The starting design was a 93-residue minibinder that laid its long second helix against the helices of its target, an ESAT-6-like protein from Thermogemmatispora sp., with a loop and a third helix adding further contacts. Every structure and outcome described here was predicted by computer, and none was measured.

Target sequence: MSDLILFAPQRLLYASRSISERTQHLQQRTPSLLDEINSISQQLPSEYYEQAYWQIMRARAFLNRSMEIRDRICMFLESAATAAQQLDQDLAQTFSDYSSSNKQ

Starting binder: DEEEEEEEEEEEEEEEEEEEEEEEDDDDLSEKQRKLKRNLRELISILEEQERIMELAKRIILVVSGDPDDELYDEVSDDVTELIKPVDDILGL

Modelled complex:
Amino acid sequence: MSDLILFAPQRLLYASRSISERTQHLQQRTPSLLDEINSISQQLPSEYYEQAYWQIMRARAFLNRSMEIRDRICMFLESAATAAQQLDQDLAQTFSDYSSSNKQ
Amino acid sequence: DEEEEEEEEEEEEEEEEEEEEEEEDDDDLSEKQRKLKRNLRELISILEEQERIMELAKRIILVVSGDPDDELYDEVSDDVTELIKPVDDILGL
């Protein structure tokens, strides 16, 4: 068991893709849902509308923020996968050089 | 006499038909409230699933970085906490 396998680049890329795909599926449904909620809430009586409106605006801000967080997480995982790939290549080169030049 | 009764009866039944386009139609307003409630429940379901995904991402960042003081981990942890608060508020609606 190699110590470097814990963070194999393929597992990091899979995690990034999984997060992106799951959030993208949710986000494909979100714009039309938020538009419809906003449109209906504007047609309600003002007392009911004011409370619903504030909650809907909070939800909209929350979803926008989570999209930004998702992008940063995916970039982090992809960068970590690149770094793990580079480390594995560097170690393989070092061991190959070491083995070849090692004498007895 | 008969004309008066016809007009009153039509107005009573027209009350229900006016609900389609009038501002204060009970059935039209109730339909919009039901649709809003259904859409809010769907939004809450989306928000809850997104919270679960962010909690998973937070655990992945901790494992990968090995450092709970990591800048990205701190930012995600703070943002996940803020994600939970708005969901609770929406559920109270």
């Amino acid at each position: 068991m190699s110590d470097l396998i814990l963070f194999a680049p393929q597992r990091l890329l899979y995690a990034s893709r999984s997060i992106s795909e799951r959030t993208q599926h949710l986000q494909q449904r979100t714009p039309s849902l938020l538009d419809e909620i906003n449109s209906i809430s504007q047609q309600l009586p003002s007392e009911y509308y004011e409370q619903a409106y504030w909650q809907i605006m909070r939800a909209r801000a929350f979803l926008n923020r989570s999209m930004e967080i998702r992008d940063r997480i995916c970039m982090f995982l992809e960068s970590a996968a690149t770094a793990a790939q580079q480390l594995d290549q560097d170690l393989a080169q070092t061991f190959s050089d070491y083995s070849s030049s090692n004498k007895q | 006499d008969e004309e008066e009764e016809e007009e009153e009866e039509e107005e009573e039944e027209e009350e229900e038909e006016e609900e389609e386009e009038e501002e204060e139609d009970d059935d039209d307003l109730s339909e919009k409230q039901r649709k809003l409630k259904r859409n809010l429940r769907e939004l809450i379901s989306i928000l809850e699933e997104q919270e679960r995904i962010m909690e998973l991402a937070k655990r992945i960042i901790l494992v990968v970085s090995g450092d709970p003081d990591d800048e990205l981990y701190d930012e995600v942890s703070d943002d996940v906490t803020e994600l939970i608060k708005p969901v609770d508020d929406i559920l109270g609606l």

Along the long helix, binder Leu36, Leu40 and Leu43 gathered around target Ile37, while binder Ile61 and Val64 met target Phe76. Salt bridges lined the edges of this hydrophobic strip. Each mutant was built on the running best, initially the starting design.

The first mutant, Gln33Phe, performed on a par with the start in silico. Early in the long helix, the glutamine had rested on target Leu44, and the phenylalanine kept that contact while also reaching target Tyr48. The added aromatic contact brought no evident benefit, so the glutamine stayed.

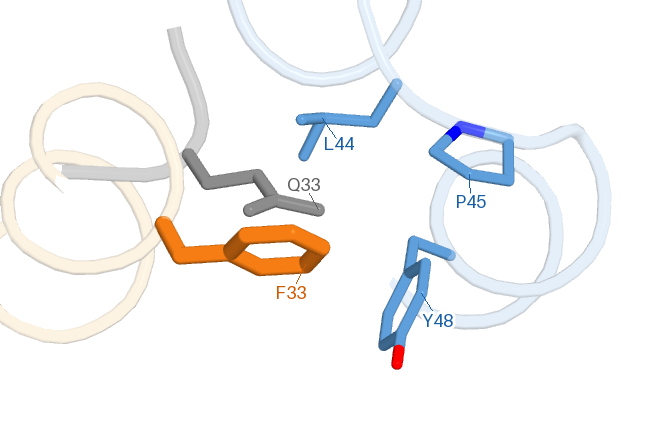
Gln33Phe is shown with the old side chain in gray, the new one in orange, and target Leu44, Pro45 and Tyr48 in blue. These views use one predicted model apiece and draw its polar contacts as dashes; a bond that most other predictions lack is treated as absent in the text.

Leu43Phe, Ile53Met, Asp79Glu and Ile90Val came together, and the mutant underperformed in silico. Binder Leu43 had nestled among target Leu33, Leu34, Ile37 and Ala59. Binder Ile53 and Asp79 had met target Arg22 and Ile69 respectively, and binder Ile90 had grazed target Gln55. The mutant could not be placed reliably. A ring may have been too bulky at position 43, but the four replacements were not separated.

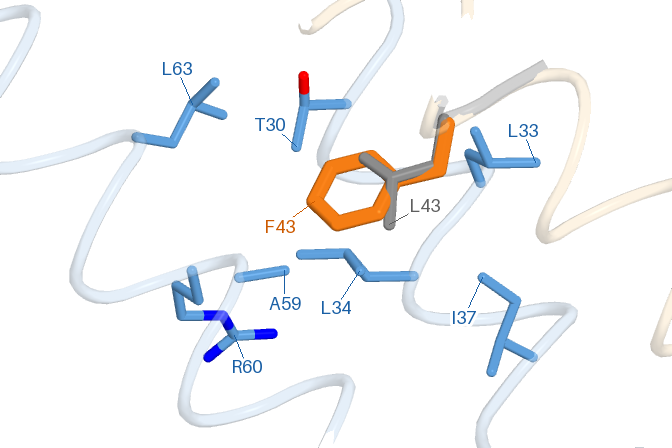
Leu43Phe is shown among target residues including Leu33, Leu34, Ile37 and Ala59.

Leu36Ile underperformed the starting design in silico. This long-helix leucine had lain against target Ile37 and Ile40, and with isoleucine no trustworthy complex emerged. The two side chains are equally large and similarly hydrophobic, so shape was the likely issue, since isoleucine branches closer to the backbone and suits a helix less well.

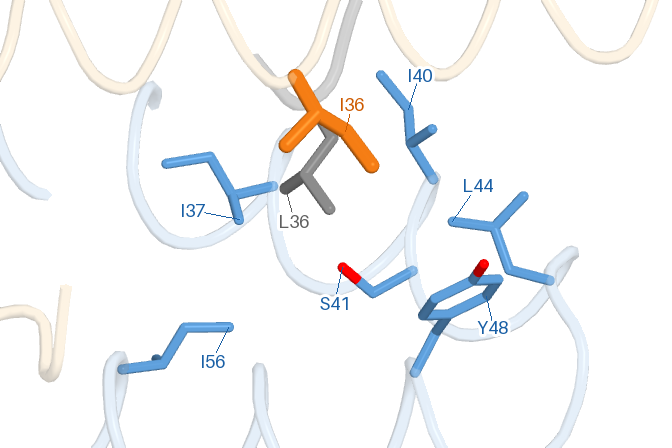
Leu36Ile is shown near target Ile37, Ile40, Leu44 and Tyr48.

With Lys35Tyr and Glu49Tyr, the design underperformed in silico. On the long helix, binder Lys35 had formed a salt bridge with target Glu36, and binder Glu49 another with target Arg22. Neutral tyrosines could supply neither charge pair, which may explain why the prediction settled on no dependable arrangement.

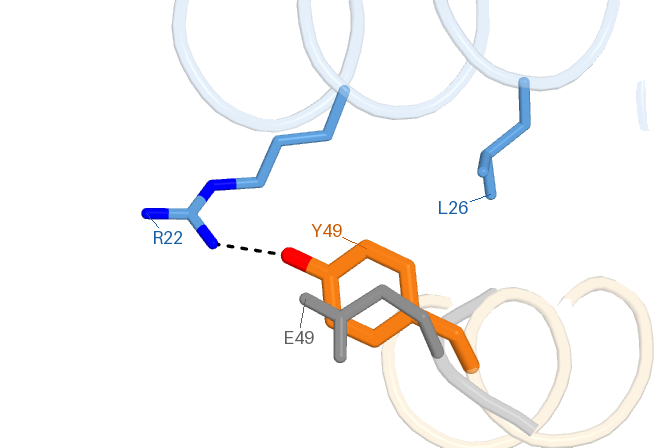
Glu49Tyr, one of the paired replacements, is shown with target Arg22 and Leu26.

Glu49Tyr alone also underperformed in silico, again without a reliable placement. This replacement was therefore enough to do harm, while the effect of Lys35Tyr remained unknown. Glutamate plausibly suited the site because its carbon stem could lean on target Leu26 while its charged tip met target Arg22.

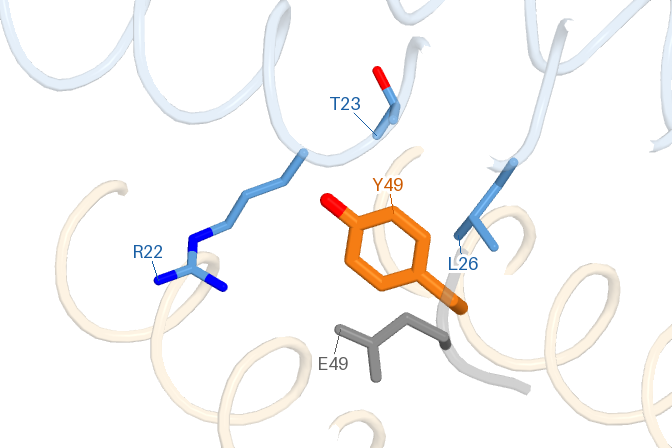
Glu49Tyr is shown beside target Arg22, Thr23 and Leu26.

Pairing Asn39Val with Asp79Glu left performance about the same in silico. The valine kept the asparagine's contacts with target Leu33 and Ile37 and added target Glu36, while the longer acid on the third helix still lay on target Ile69. Elsewhere, binder Gln33 lost touch with target Leu44. Neither replacement was kept.

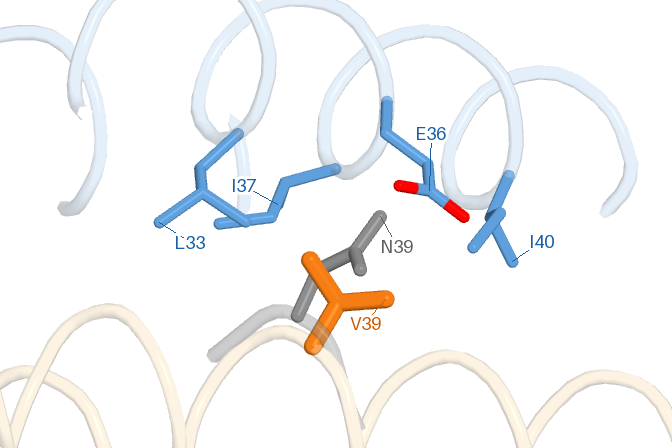
Asn39Val is shown with target Leu33, Glu36, Ile37 and Ile40.

The charge reversal Glu42Arg outperformed the start in silico and became the running best. Midway along the long helix, the glutamate had formed a salt bridge with target Arg29 and rested on target Leu33, and the arginine kept only the latter contact. Elsewhere, binder Lys32, Leu83 and Ile90 gained contacts with target Leu44, Arg65 and Arg58, respectively. The local contacts did not explain the gain, which perhaps came from a small resettling of the whole binder.

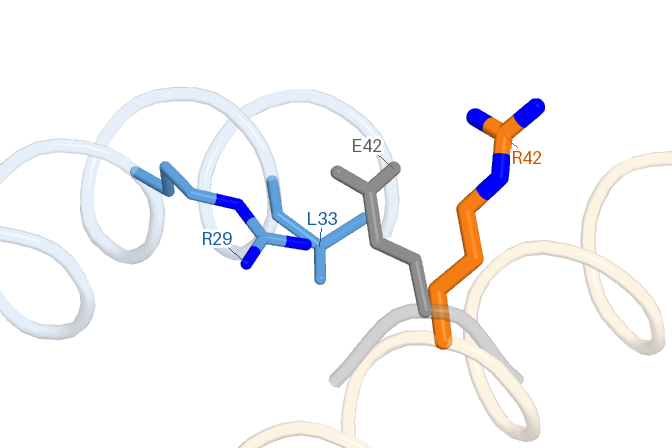
Glu42Arg is shown next to target Arg29 and Leu33.

Adding Ser65Glu and Pro86Arg gave a mutant that underperformed the running best by a wide margin in silico. Binder Ser65, at the end of the long helix, had only brushed target Phe76, as had binder Pro86, on the third helix, target Arg58. No convincing complex was predicted. An acid beside a hydrophobic ring or an arginine beside another arginine could have been costly, but neither was tested alone.

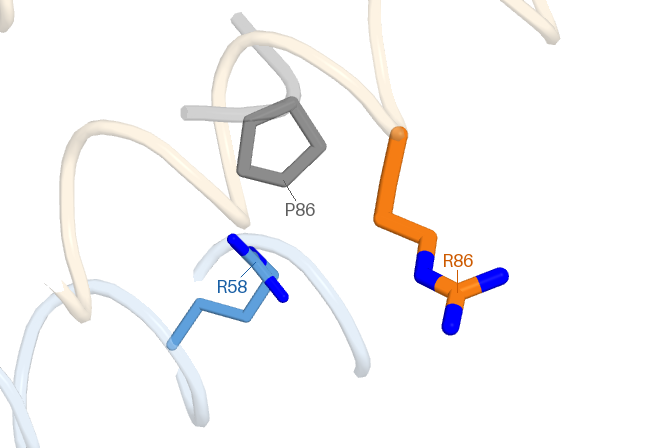
Pro86Arg is shown near target Arg58, with the mutant laid onto the earlier design's pose.

Gln50Ser underperformed in silico. From the middle of the long helix, the glutamine had spanned target Leu26, Phe62 and Ser66, whereas the serine retained only Phe62. In this setting, the shorter side chain apparently gave up packing without gaining anything in return.

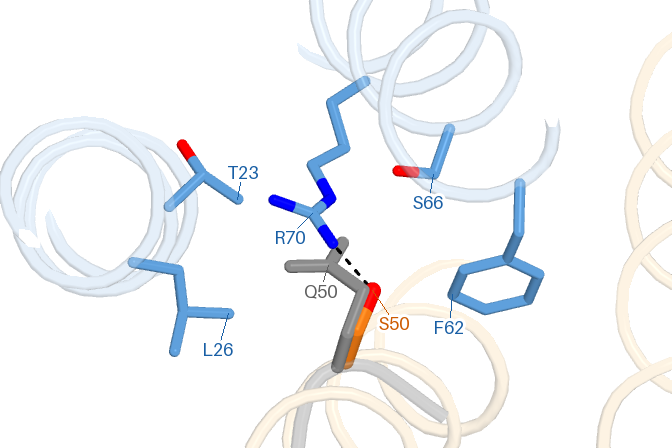
Gln50Ser is shown with target Thr23, Leu26, Phe62, Ser66 and Arg70.

On the third helix, Leu83Ile roughly matched the running best in silico. The leucine had touched target Phe62 and Arg65, and the isoleucine held only Phe62. Binder Glu75 gained a salt bridge with target Arg65 and binder Met54 reached target Ser66, while binder Ile90 left target Arg58. These shifts may have cancelled out, and the leucine was retained.

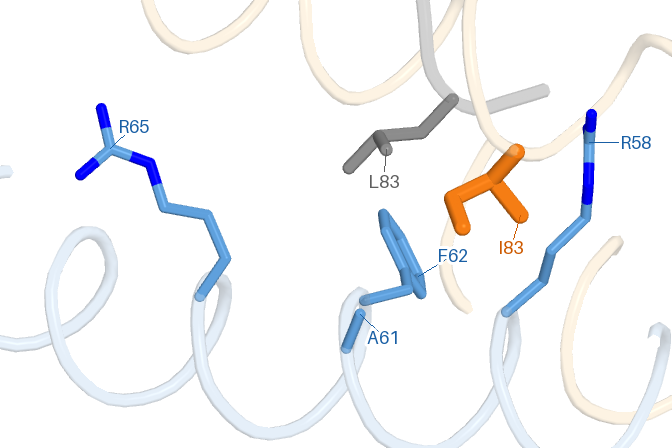
Leu83Ile is shown beside target Arg58, Ala61, Phe62 and Arg65.

The single replacement Pro86Gln underperformed in silico. The proline had made only glancing contact with target Arg58, yet the mutant had no well-defined position on the target. So faint a contact did not account for the result.

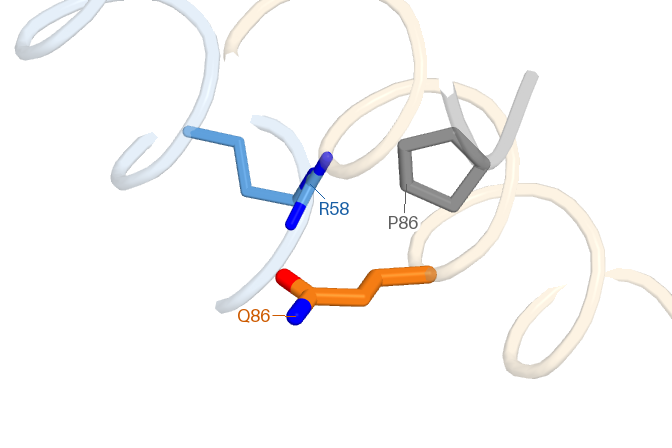
Pro86Gln is shown near target Arg58, with the mutant superimposed on the earlier design's pose.

Together, Leu56Glu and Pro86Ala outperformed the running best in silico, and both were carried forward. On the long helix, binder Leu56 had scarcely reached target Arg22, whereas the glutamate formed a salt bridge with it. The alanine settled against target Gln55, while binder Leu83 left target Phe62 and Arg65, and binder Ile90 left target Arg58. The new charge pair, a small helix-friendly residue in place of proline, or both could have been responsible.

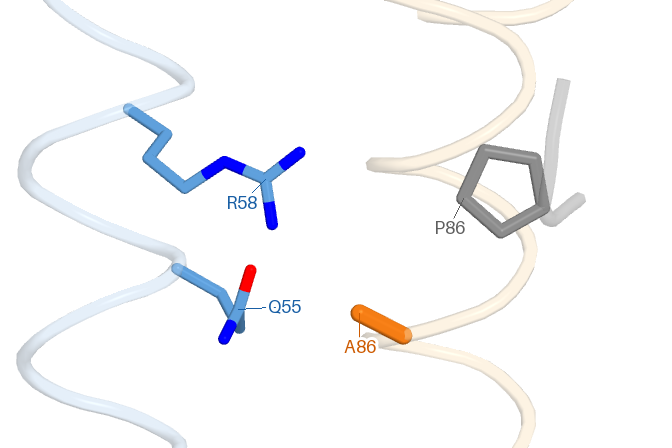
Pro86Ala is shown with target Gln55 and Arg58, with the old binder laid onto the new pose.

The mutant carrying Gln50Tyr and Ile53Gln heavily underperformed in silico. The tyrosine kept the contacts with target Leu26, Phe62 and Ser66, added target Thr23 and Leu63, and hydrogen-bonded to the backbone of target Gln27. One turn along, binder position 53 kept target Arg22 but lost target Ile19. Losing that hydrophobic contact or accommodating the large ring may have been expensive. Either way, more contacts did not make a better design.

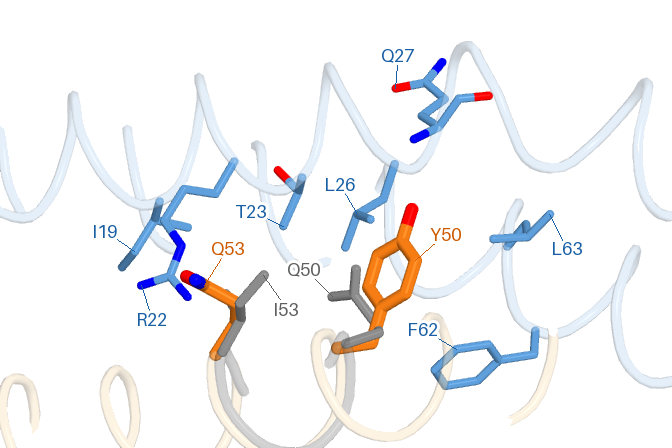
Gln50Tyr and Ile53Gln are shown among target residues including Ile19, Arg22, Leu26, Gln27 and Phe62.

Next came Leu40Val, which underperformed in silico. Both side chains touched target Ile37 from the long helix, so the contacts offered no explanation. Valine's shorter reach or weaker preference for helices might have mattered.

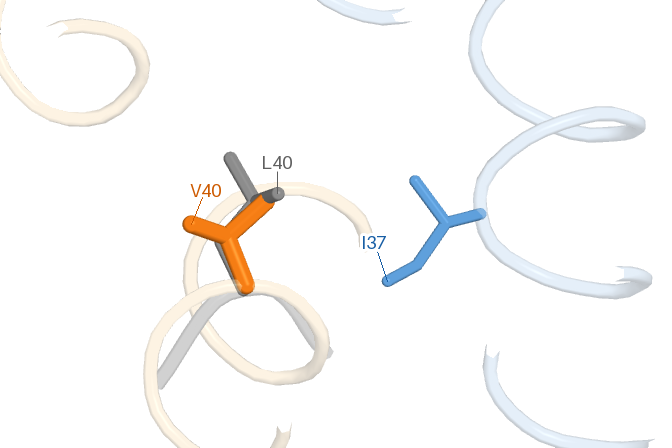
Leu40Val is shown against target Ile37.

Combining Asn39Tyr, Leu43Thr, Leu83Ser and Ala86Gln made the design underperform severely in silico. Binder Asn39 had hydrogen-bonded to target Glu36, and binder Leu43 had sat among target Leu34, Ile37 and Ala59. On the third helix, Leu83 had covered target Gln55, Arg58 and Ala59, with binder Ala86 also on that glutamine. The mutant found no credible fit. Making two interface leucines small and polar was a plausible cause, though no single replacement could be blamed.

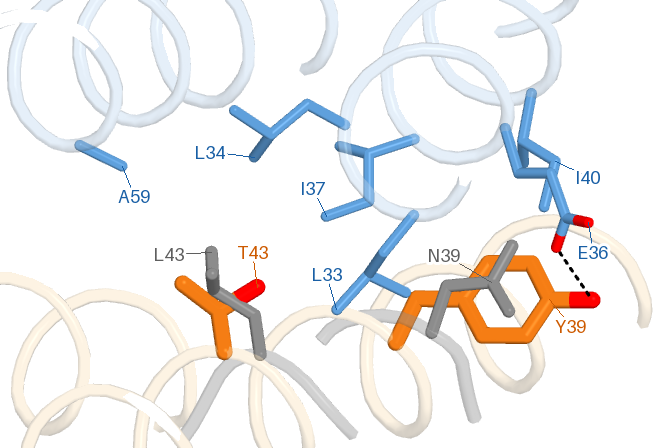
Asn39Tyr and Leu43Thr are shown with target Leu33, Leu34, Glu36, Ile37, Ile40 and Ala59.

A mutant with Leu36Phe, Gln50Ser, Met54Thr and Glu82Asp outperformed the running best in silico and took its place. Where binder Leu36 had touched target Ile37 and Leu44, the phenylalanine also reached target Ile40, Ser41, Tyr48 and Ala52. Binder position 50 gave up target Leu26, Phe62 and Ser66, and position 54 gave up target Ile69 and Ile73. Instead, the new serine and threonine both hydrogen-bonded to target Arg70. On the third helix, position 82 only skimmed target Arg58, before and after.

Gln50Ser had underperformed alone in an earlier background, so either its new neighbors changed its value or the other replacements outweighed its cost. Both the filled hydrophobic patch and the hydrogen bonds were plausible sources of the gain.

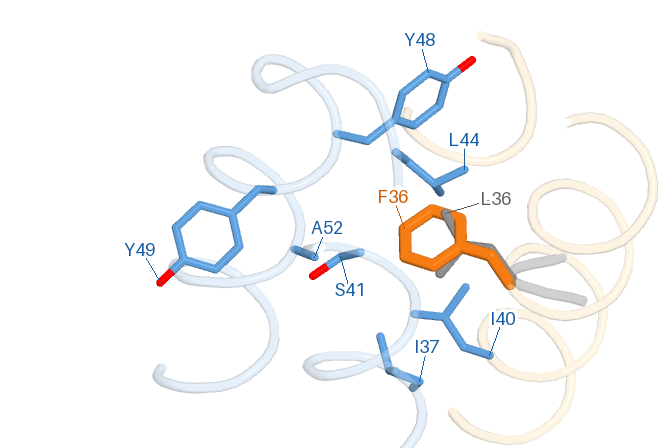
Leu36Phe is shown among target residues including Ile37, Ile40, Leu44, Tyr48 and Ala52.

Ala86Lys made little difference in silico and was not kept. Like the alanine, the lysine rested on target Gln55, although its charge came close to target Arg58, and binder Val64 lost target Leu12. A long, positive side chain was thus tolerated here, which cautioned against blaming size or charge alone for the earlier results at position 86.

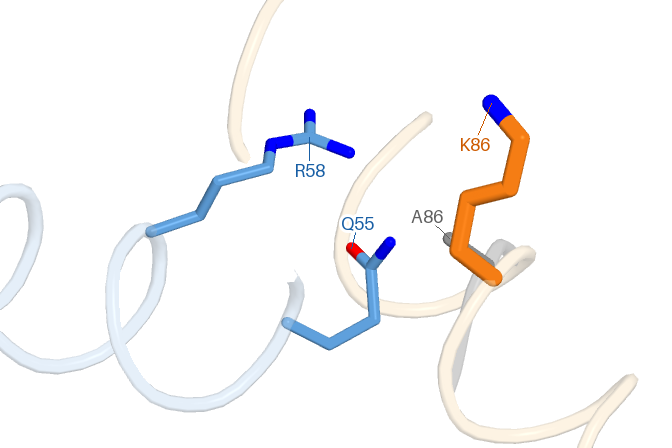
Ala86Lys is shown beside target Gln55 and Arg58.

The best design overall carried Leu36Phe, Glu42Arg, Gln50Ser, Met54Thr, Leu56Glu, Glu82Asp and Pro86Ala. It far outperformed the start in silico, and its interface was predicted with confidence.

Final binder: DEEEEEEEEEEEEEEEEEEEEEEEDDDDLSEKQRKFKRNLRRLISILEESERITEEAKRIILVVSGDPDDELYDEVSDDVTDLIKAVDDILGL

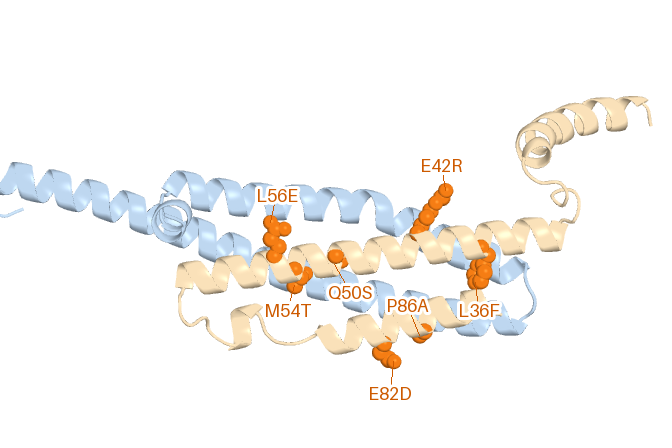
The whole final complex is shown with the target in pale blue, the binder in pale orange, and side chains that differ from the start as orange spheres.

Against this target, the predictions favored a long helix with a well-fitted hydrophobic face. At one end, binder Phe36, Leu40 and Leu43 surrounded target Ile37, with the ring extending to target Tyr48. Binder Ile46, Leu47 and Ile53 continued the strip past target Leu26 and Phe62, and binder Ile61 and Val64 covered target Phe76. The third helix added Leu83 against target Ala59 and Phe62, with alanine or lysine about equally acceptable at binder position 86.

They also favored designs with polar partners for the target's charges: binder Glu49 and Glu56 for target Arg29 and Arg22, binder Lys35 for target Glu36, and small hydroxyl side chains at binder positions 50 and 54 together for target Arg70. Binder position 42 was the exception, where arginine was preferred to a salt-bridging glutamate. The predictions argued against isoleucine at binder position 36, valine at 40, tyrosine at 49, serine at 50 on its own and glutamine at 86. Less certainly, because these came only in combinations, they discouraged replacing binder Leu43 or Ile53.